The target is a dodecin domain-containing protein from Archaea.

Target sequence: MAQQTETRTNDQQHTHRTAKVIEIVGSSTHGFEDAIDNALADARSTTRGITGAQVKNMSIECDNGEVTEYKADLKVAFGIERTQEP

Starting nanobody sequence (both chains are numbered sequentially): QVQLQESGGGLVQAGGSLRLSCAASGRDFIAPLTGWFRQAPGKEREFVAAIRRFSKRTKYVDSVKGRFTISRDNSKNTVYLEMNSLKPEDTAVYYCGAGDPKDDLSSNADEYDYWGQGTQVTVSS

A model of the two together, with the target as the first chain:
Amino acid sequence: MAQQTETRTNDQQHTHRTAKVIEIVGSSTHGFEDAIDNALADARSTTRGITGAQVKNMSIECDNGEVTEYKADLKVAFGIERTQEP
Amino acid sequence: QVQLQESGGGLVQAGGSLRLSCAASGRDFIAPLTGWFRQAPGKEREFVAAIRRFSKRTKYVDSVKGRFTISRDNSKNTVYLEMNSLKPEDTAVYYCGAGDPKDDLSSNADEYDYWGQGTQVTVSS
């Protein structure tokens, strides 16, 4: 009792974009927004084609209760270039 | 290629106002800091104001505080300099620059990697 349905040659697959992801930590003495900016700028210096970023974590460093550093851990996505299709 | 284009310069009477725009173009432009500099004939280039992309923290040279306002619209990738109560000594070519400085807000032109061509502001007395 074999059900044979939809067995036809089909080249109508979704086009998938492939992305590579790196994790990078940005920091600032002034706030999380600048820490994120710094992380993205650092990522750009080593990676091209950034398509997005997810802030995974935000943390602070303190000295005796005074904040000395704001850190943002980013997961930064960038596209893998497809030069040609066969 | 990243390009910065200034606009909004012109001739204005003392006490008047102008608004300069610095529009950035180019894909994947990422610069945390944008700043305005000016250079009058026979003078050294002078820092005017700077703004951070996300936090929008600002820095101004003392001579323009209270008269000039820097702002930005990230949806248009454009930074503005609103100049009020203009004086003849504000006459200069105004340049916008963008960079990723080691310090969060830099008045040092060497920390800016991209520059526009400049727009002339002339304030007559």

All structures and effects on binding described here are computed, not measured.

The first mutant combines p.Ile30Met in CDR1 with p.Arg57Tyr in CDR2, and is predicted to bind worse than the starting design. Originally, binder Ile30 rests against target Arg44, while binder Arg57 hydrogen-bonds to target His30 and forms a salt bridge with target Asp34. Tyrosine cannot supply that positive charge, but the mutant has no reliable placement on the target, and the two swaps cannot be judged separately. The starting design remains the baseline.

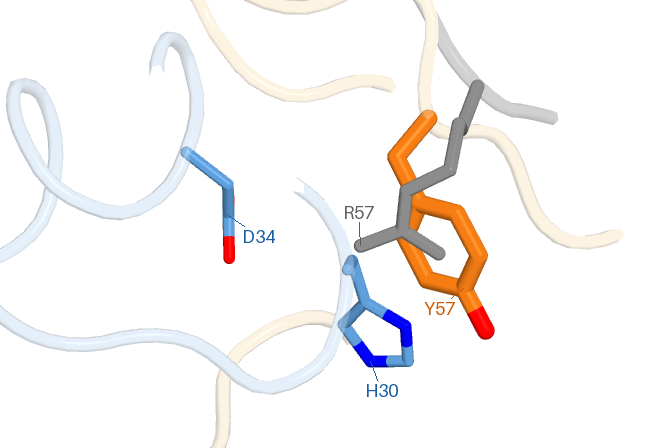
The p.Arg57Tyr swap beside target His30 and Asp34, with the old side chain in gray, the new one in orange and target residues in blue. Dashes in these pictures mark polar contacts in a single prediction; a bond that most other predictions lack is treated as absent in the text.

The CDR1 pair p.Ala31Asn and p.Pro32Val is favored by the calculation. Binder Ala31 has no stable contact, and Asn31 only grazes target Arg44. Binder Pro32 lies against target Asp37 and Ala41; valine keeps both and adds Leu40, plausibly a better fit to this nonpolar patch of helix. The pose also shifts: binder Ser55 gains contacts with target Glu33, Asp34 and Asp37, while binder Arg53 loses its salt bridge to Asp37. Neither swap can take sole credit, and both enter the baseline.

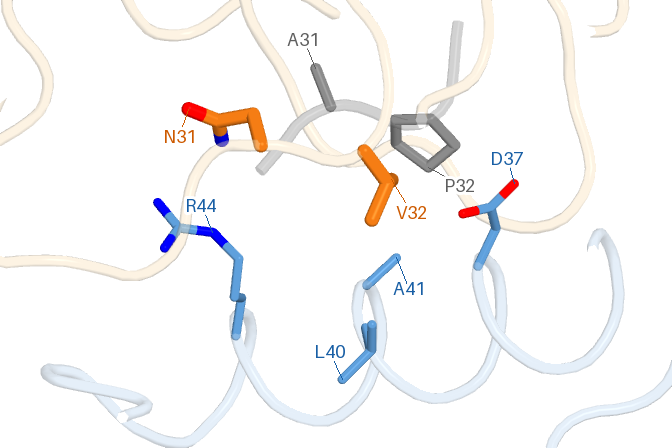
The p.Pro32Val and p.Ala31Asn swaps with target Asp37, Leu40, Ala41 and Arg44.

Together, p.Asp28Ser in CDR1 and p.Phe54Tyr in CDR2 are predicted to impair binding severely. In the baseline, binder Asp28 hydrogen-bonds to the backbone of target Gly49, and binder Phe54 sits against target Asp37 and Leu40. One swap removes a charge and shortens the side chain, and the other adds a hydroxyl near a partly nonpolar surface. No dependable pose emerges to show which matters more, and both are dropped.

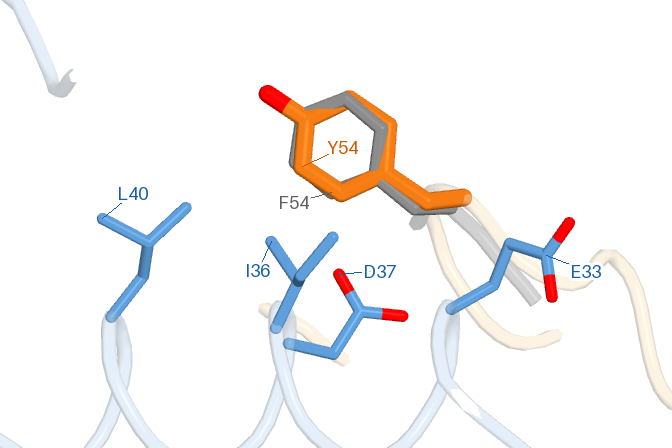
The p.Phe54Tyr swap with target Glu33, Ile36, Asp37 and Leu40.

On its own, p.Phe29Tyr in CDR1 is predicted to be harmful. Binder Phe29 nestles against target Leu40 and Ile50 and makes a backbone hydrogen bond to target Arg44, whereas Tyr29 merely brushes Arg44. The added hydroxyl may be hard to accommodate against those hydrophobic side chains. The baseline is unchanged.

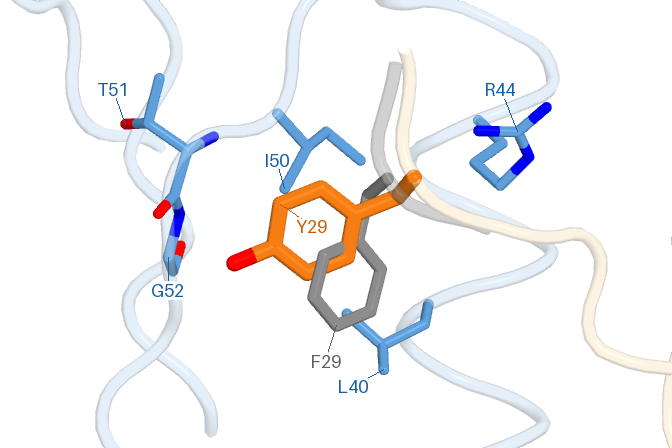
The p.Phe29Tyr swap near target Leu40, Arg44 and Ile50.

A mutant carrying p.Ile30Phe in CDR1 and p.Arg53Ala in CDR2 is predicted to bind about as well as the baseline. Neither isoleucine nor phenylalanine at binder position 30 holds a lasting contact here, and position 53 only skims target Asp37 with either side chain. Such loose involvement may explain the tolerance, although some contacts change elsewhere, including loss of the salt bridge from binder Arg52 to target Asp37. The swaps are not kept.

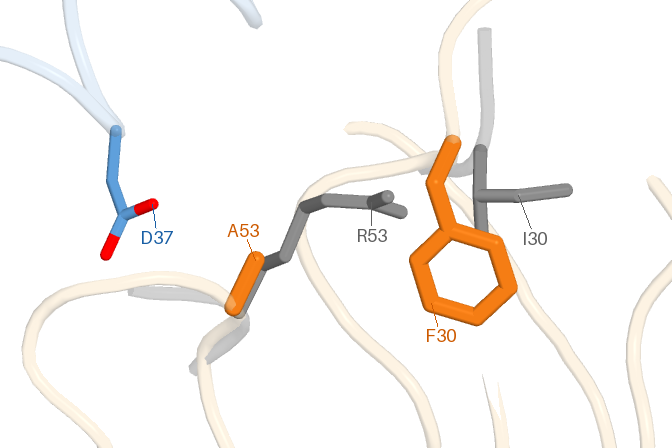
The p.Ile30Phe and p.Arg53Ala swaps with target Asp37.

The calculation strongly disfavors p.Asp28Glu combined with p.Arg57Ser. Glutamate keeps the charge of binder Asp28, but its extra length could misplace the hydrogen bond to the backbone of target Gly49. Serine lacks both the reach that lays binder Arg57 against target His30 and the charge that pairs it with target Asp34. Either explanation is tentative, since the mutant cannot be placed with confidence. The baseline stands.

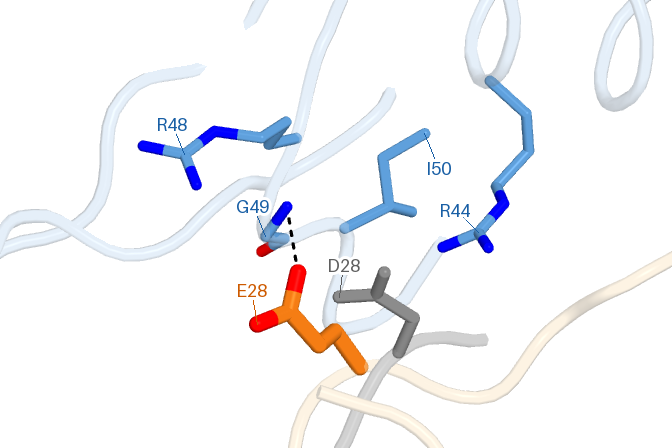
The p.Asp28Glu swap with target Arg44, Arg48, Gly49 and Ile50.

With the single CDR2 swap p.Ser55Val, the nanobody is predicted to bind far worse. Binder Ser55 fits closely against target Glu33 and Asp34 and hydrogen-bonds to Asp34 and Asp37. Valine puts a branched, nonpolar group among these carboxylates, and no convincing pose results. The site appears to suit a small hydrogen-bond donor, and serine stays.

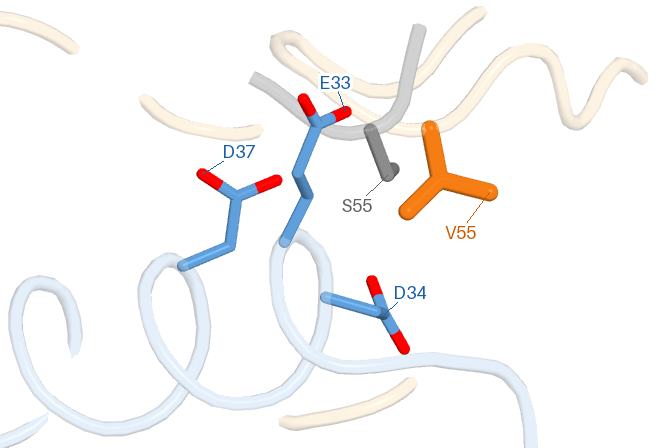
The p.Ser55Val swap among target Glu33, Asp34 and Asp37.

Pairing p.Phe29Ser with p.Phe54Ile is predicted to improve binding. Binder position 29 gives up its contacts with target Leu40, Arg44 and Ile50, but neighboring Ile30 now meets Ile50. Binder Ile54 retains the packing and backbone hydrogen bond that phenylalanine makes with target Asp37, and touches target Glu33 in place of Leu40. Ile30 may be compensating for the lost ring at 29, though the contribution of each swap is unresolved. Both join the baseline.

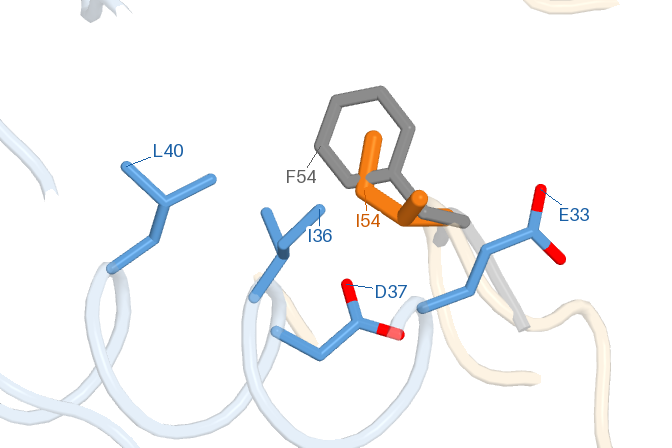
The p.Phe54Ile swap with target Glu33, Ile36, Asp37 and Leu40.

The combination of p.Val32Leu in CDR1 and p.Asp100Gln in CDR3 is disfavored by the calculation. Binder Val32 covers target Leu40 and Ala41, whereas Leu32 lies against target Arg44 in a shifted pose. Binder Gln100 still touches Arg44 and hydrogen-bonds to the backbone of Ala41, but lacks the salt bridge that Asp100 makes with Arg44. Extra bulk, lost charge or both could be responsible. Neither swap is retained.

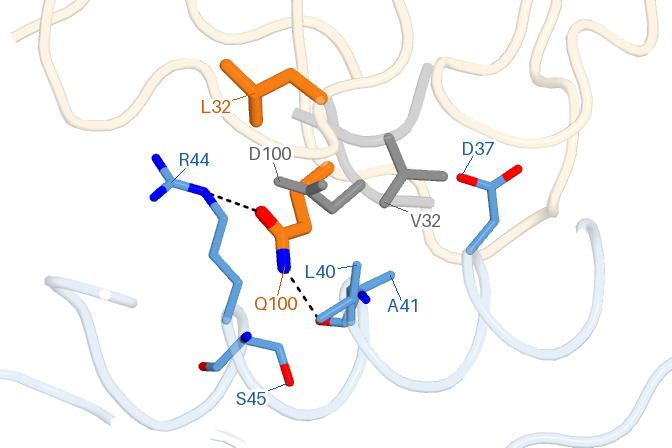
The p.Asp100Gln and p.Val32Leu swaps with target Asp37, Leu40, Ala41 and Arg44.

In CDR1, p.Arg27His plus p.Asp28Tyr is predicted to be very harmful. Binder position 27 has no persistent contact before or after. Binder Asp28, however, now forms a salt bridge and a backbone hydrogen bond with target Arg44, besides its bond to the Gly49 backbone, and Tyr28 keeps none of these. Binder Ile30 also leaves target Ile50. The contacts point toward position 28 without isolating it, and the pair is discarded.

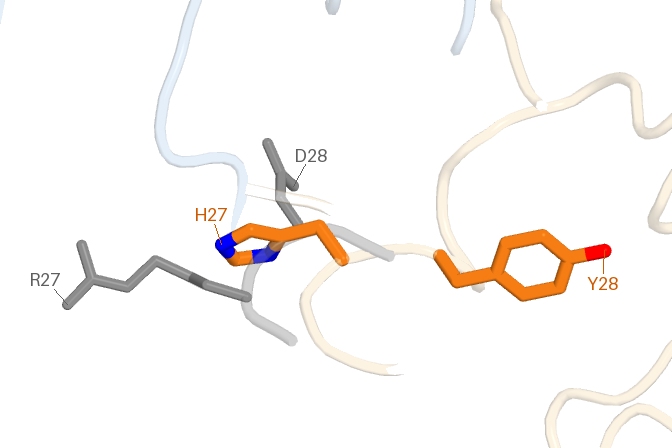
The p.Asp28Tyr and p.Arg27His swaps, with the old binder laid onto the new pose and no target residue close enough to draw.

Predicted binding is much worse with p.Ile30Met in CDR1 and p.Asp104Tyr in CDR3. Binder Ile30 leans on target Ile50, while Met30 makes only glancing contact with target Arg44. Tyr104 removes a binder negative charge from the vicinity of target Asp34 but finds no stable contact of its own. Any relief of repulsion seems to be outweighed, perhaps by the lost hydrophobic contact. The baseline keeps Ile30 and Asp104.

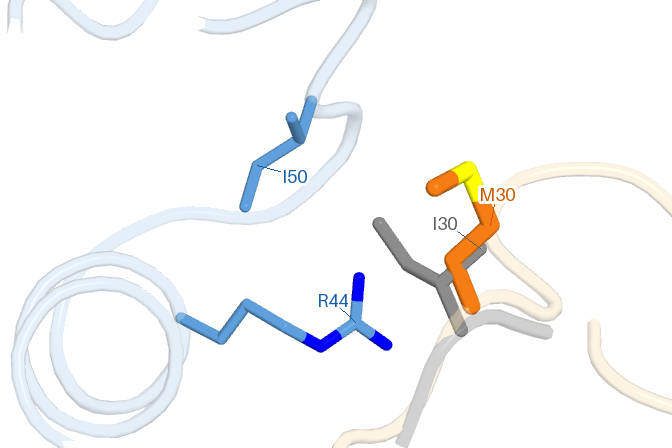
The p.Ile30Met swap with target Arg44 and Ile50.

The mutant with p.Asp28Asn and p.Val32Ile is strongly disfavored by the calculation. Binder Asn28 preserves the backbone hydrogen bond to target Arg44 and touches target Arg48, but loses the Arg44 salt bridge and the bond to Gly49. Binder Ile32 keeps valine's contacts with target Leu40 and Ala41 and adds Asp37. The missing carboxylate is the more evident explanation, although crowding at 32 cannot be excluded. Neither swap carries forward.

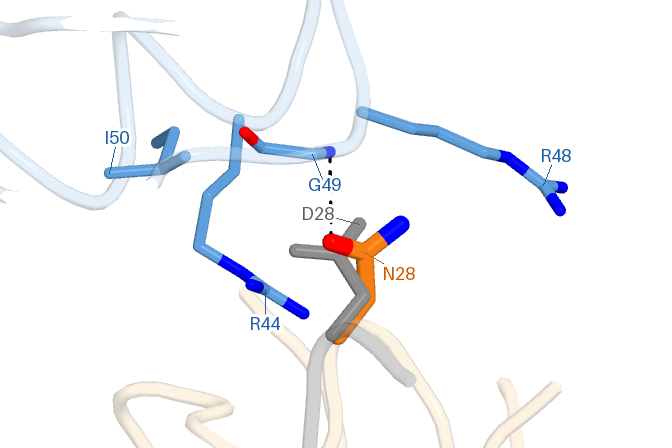
The p.Asp28Asn swap with target Arg44, Arg48, Gly49 and Ile50.

Taken alone, p.Arg57Leu is predicted to impair binding. Like binder Arg57, leucine lies against target His30 and Asp34, but it can form neither the hydrogen bond to the former nor the salt bridge to the latter. This suggests that packing supplies only part of arginine's contribution, and the baseline is unchanged.

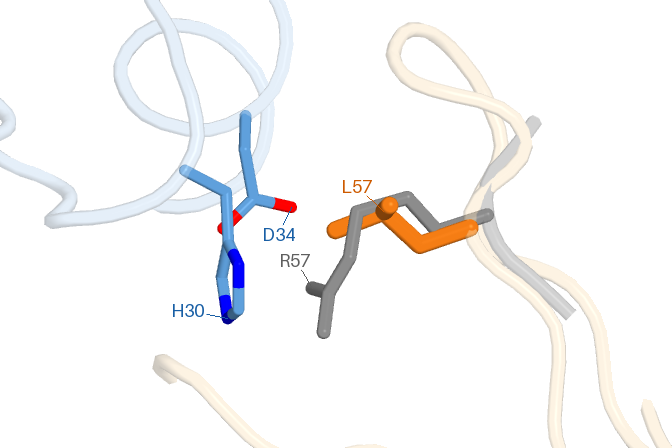
The p.Arg57Leu swap beside target His30 and Asp34.

At the same position, p.Arg57Thr is predicted to be very harmful. Threonine loses arginine's polar bonds and its contact with target His30, leaving just a faint touch on target Asp34. A short, neutral side chain probably sacrifices reach as well as charge. Arginine stays.

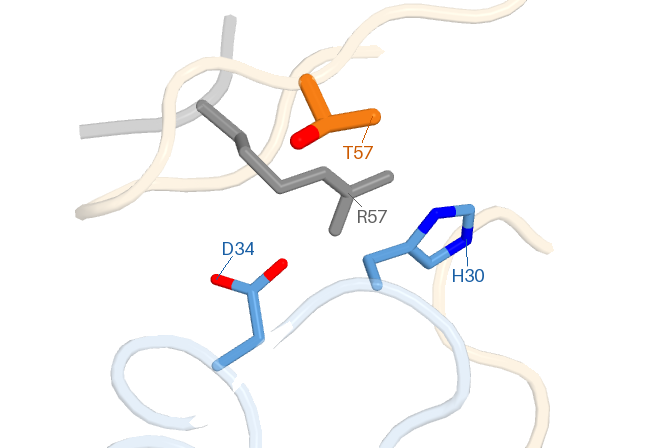
The p.Arg57Thr swap beside target His30 and Asp34.

A CDR2 mutant bearing p.Arg53Lys and p.Ser55Gly is predicted to bind far worse. Binder Arg53 hardly engages target Asp37, and lysine preserves its charge. Glycine removes the hydroxyl that binder Ser55 offers to target Asp34 and Asp37, and may loosen the loop. The earlier tolerance of alanine at 53 makes position 55 the likelier cause, but there is no trustworthy pose to inspect. Both swaps are dropped.

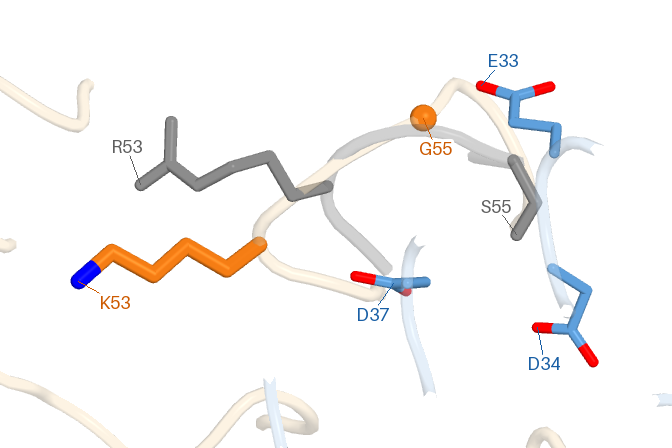
The p.Ser55Gly and p.Arg53Lys swaps with target Glu33, Asp34 and Asp37.

Combining p.Asp28Gln with p.Ser55Phe is predicted to impair binding greatly. Glutamine lacks the charge that pairs binder Asp28 with target Arg44, and phenylalanine puts a large ring where binder Ser55 fits among target Glu33, Asp34 and Asp37. Either could disrupt the interface, and the model finds no reliable arrangement. The baseline stands.

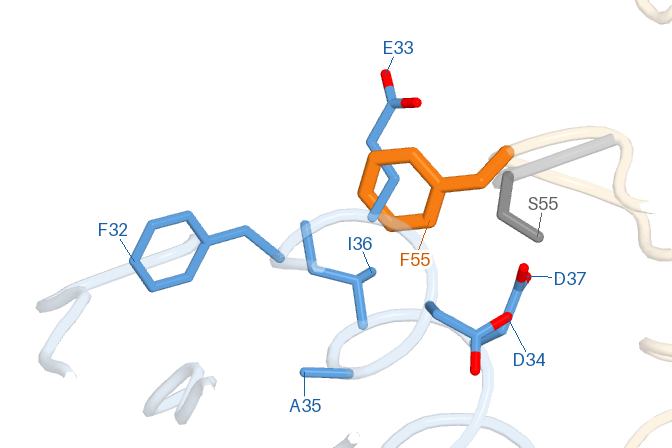
The p.Ser55Phe swap, with the mutant laid onto the earlier design's pose, near target Glu33, Asp34 and Asp37.

Now without a partner swap, p.Arg57Tyr is strongly disfavored by the calculation. The ring maintains contact with target His30 and Asp34, but arginine's hydrogen bond and salt bridge disappear, and binder Ile30 loses target Ile50. Alongside the leucine and threonine results, this suggests that bulk cannot substitute for a long, positively charged side chain. Arg57 is retained.

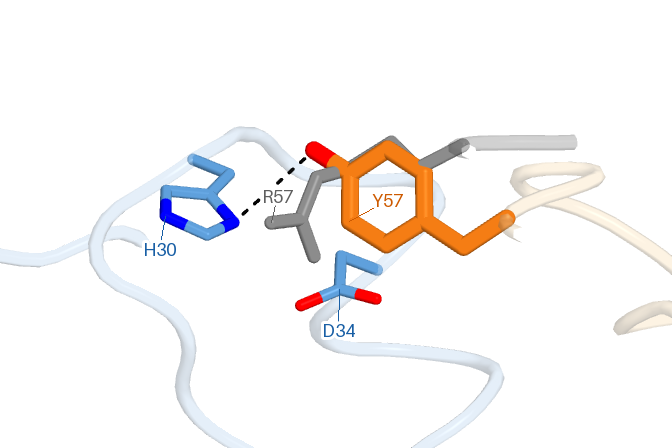
The p.Arg57Tyr swap beside target His30 and Asp34.

In CDR3, p.Ser107Asp is predicted to be helpful. Neither serine nor aspartate at this binder position holds a stable contact with the target. The gains appear elsewhere: binder Arg27 forms a salt bridge with target Glu81, and binder Asp103 hydrogen-bonds to target Ser28. An indirect effect on loop conformation is possible, but the contacts do not reveal how the swap acts. Asp107 enters the baseline.

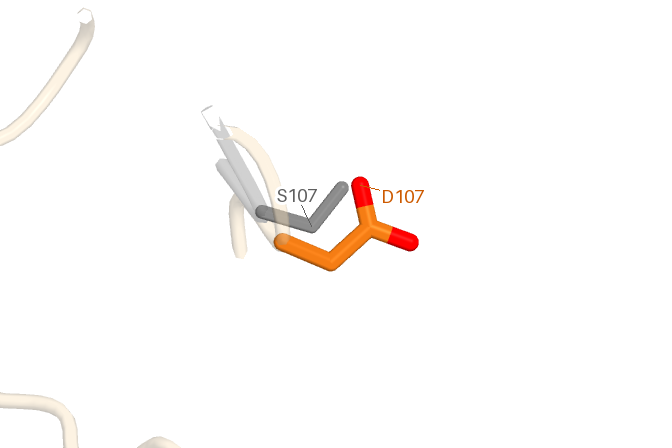
The p.Ser107Asp swap, with no target residue close enough to draw.

With p.Ile54Tyr in CDR2, the nanobody is predicted to bind much worse. Binder Ile54 fits against target Glu33, Ile36 and Asp37. Tyrosine keeps the Asp37 contacts but trades Glu33 and Ile36 for Leu40. Farther away, binder Ile30 loses target Arg44 and Ile50, and binder Lys102 loses target Asn38. The larger ring may alter how the other loops settle on the target. Ile54 stays.

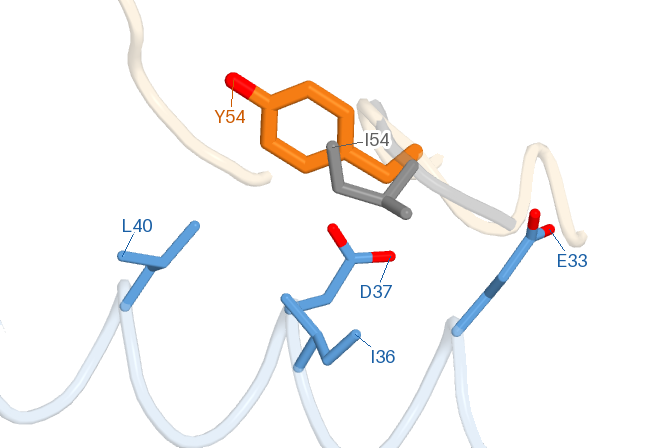
The p.Ile54Tyr swap with target Glu33, Ile36, Asp37 and Leu40.

The best design overall carries p.Phe29Ser, p.Ala31Asn, p.Pro32Val, p.Phe54Ile and p.Ser107Asp. It is predicted to bind far better than the starting nanobody, with moderate confidence in the modelled interface.

Final sequence: QVQLQESGGGLVQAGGSLRLSCAASGRDSINVLTGWFRQAPGKEREFVAAIRRISKRTKYVDSVKGRFTISRDNSKNTVYLEMNSLKPEDTAVYYCGAGDPKDDLSDNADEYDYWGQGTQVTVSS

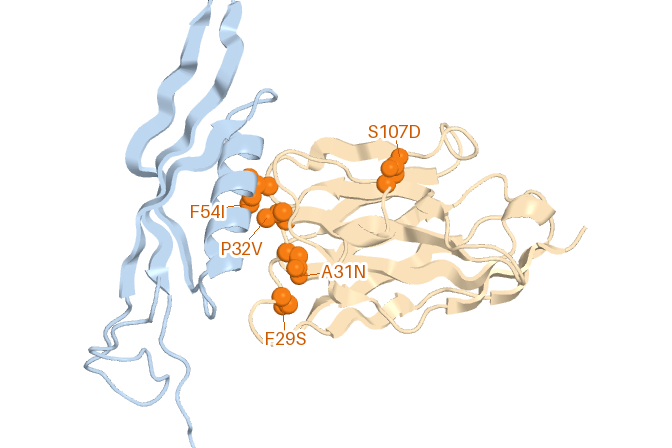
The whole final complex, with the target in pale blue, the binder in pale orange and side chains that differ from the start as orange spheres.

Against this target, the predictions favor a binder that matches an acidic helix face, a neighboring hydrophobic patch and a basic edge. On the acidic face, binder Arg57 pairs with target Asp34, Arg52 with target Asp34 and Asp37, and Lys102 with target Asp42. Of these, only Arg57 is tested directly, and each neutral replacement tried alone is disfavored. Binder position 55 appears to need the small size and hydroxyl of serine.

For packing, the predictions favor medium-sized, branched aliphatic side chains: binder Ile54 against target Ile36 and its acidic neighbors, Val32 against target Leu40 and Ala41, and Ile30 against target Ile50. The evidence at 30 and 32 comes from paired swaps, and the role of Ile30 varies with the surrounding sequence.

At the basic edge, the favored design places binder Asp28 by target Arg44, Arg48 and the Gly49 backbone, with its salt bridge going to Arg48, while binder Asp100 pairs with Arg44. Every mutant that replaces Asp28 is predicted to bind far worse, which suggests that both charge and length matter, although each also carries another swap. Binder Arg27 and Asp103 extend the interface to target Glu81 and Ser28 once Asp107 is present.

The predictions argue against neutralizing Arg57, replacing Asp28 or Ser55, and putting tyrosine at 54 or 29. More tentatively, they also argue against enlarging Val32 or removing the charge of Asp100.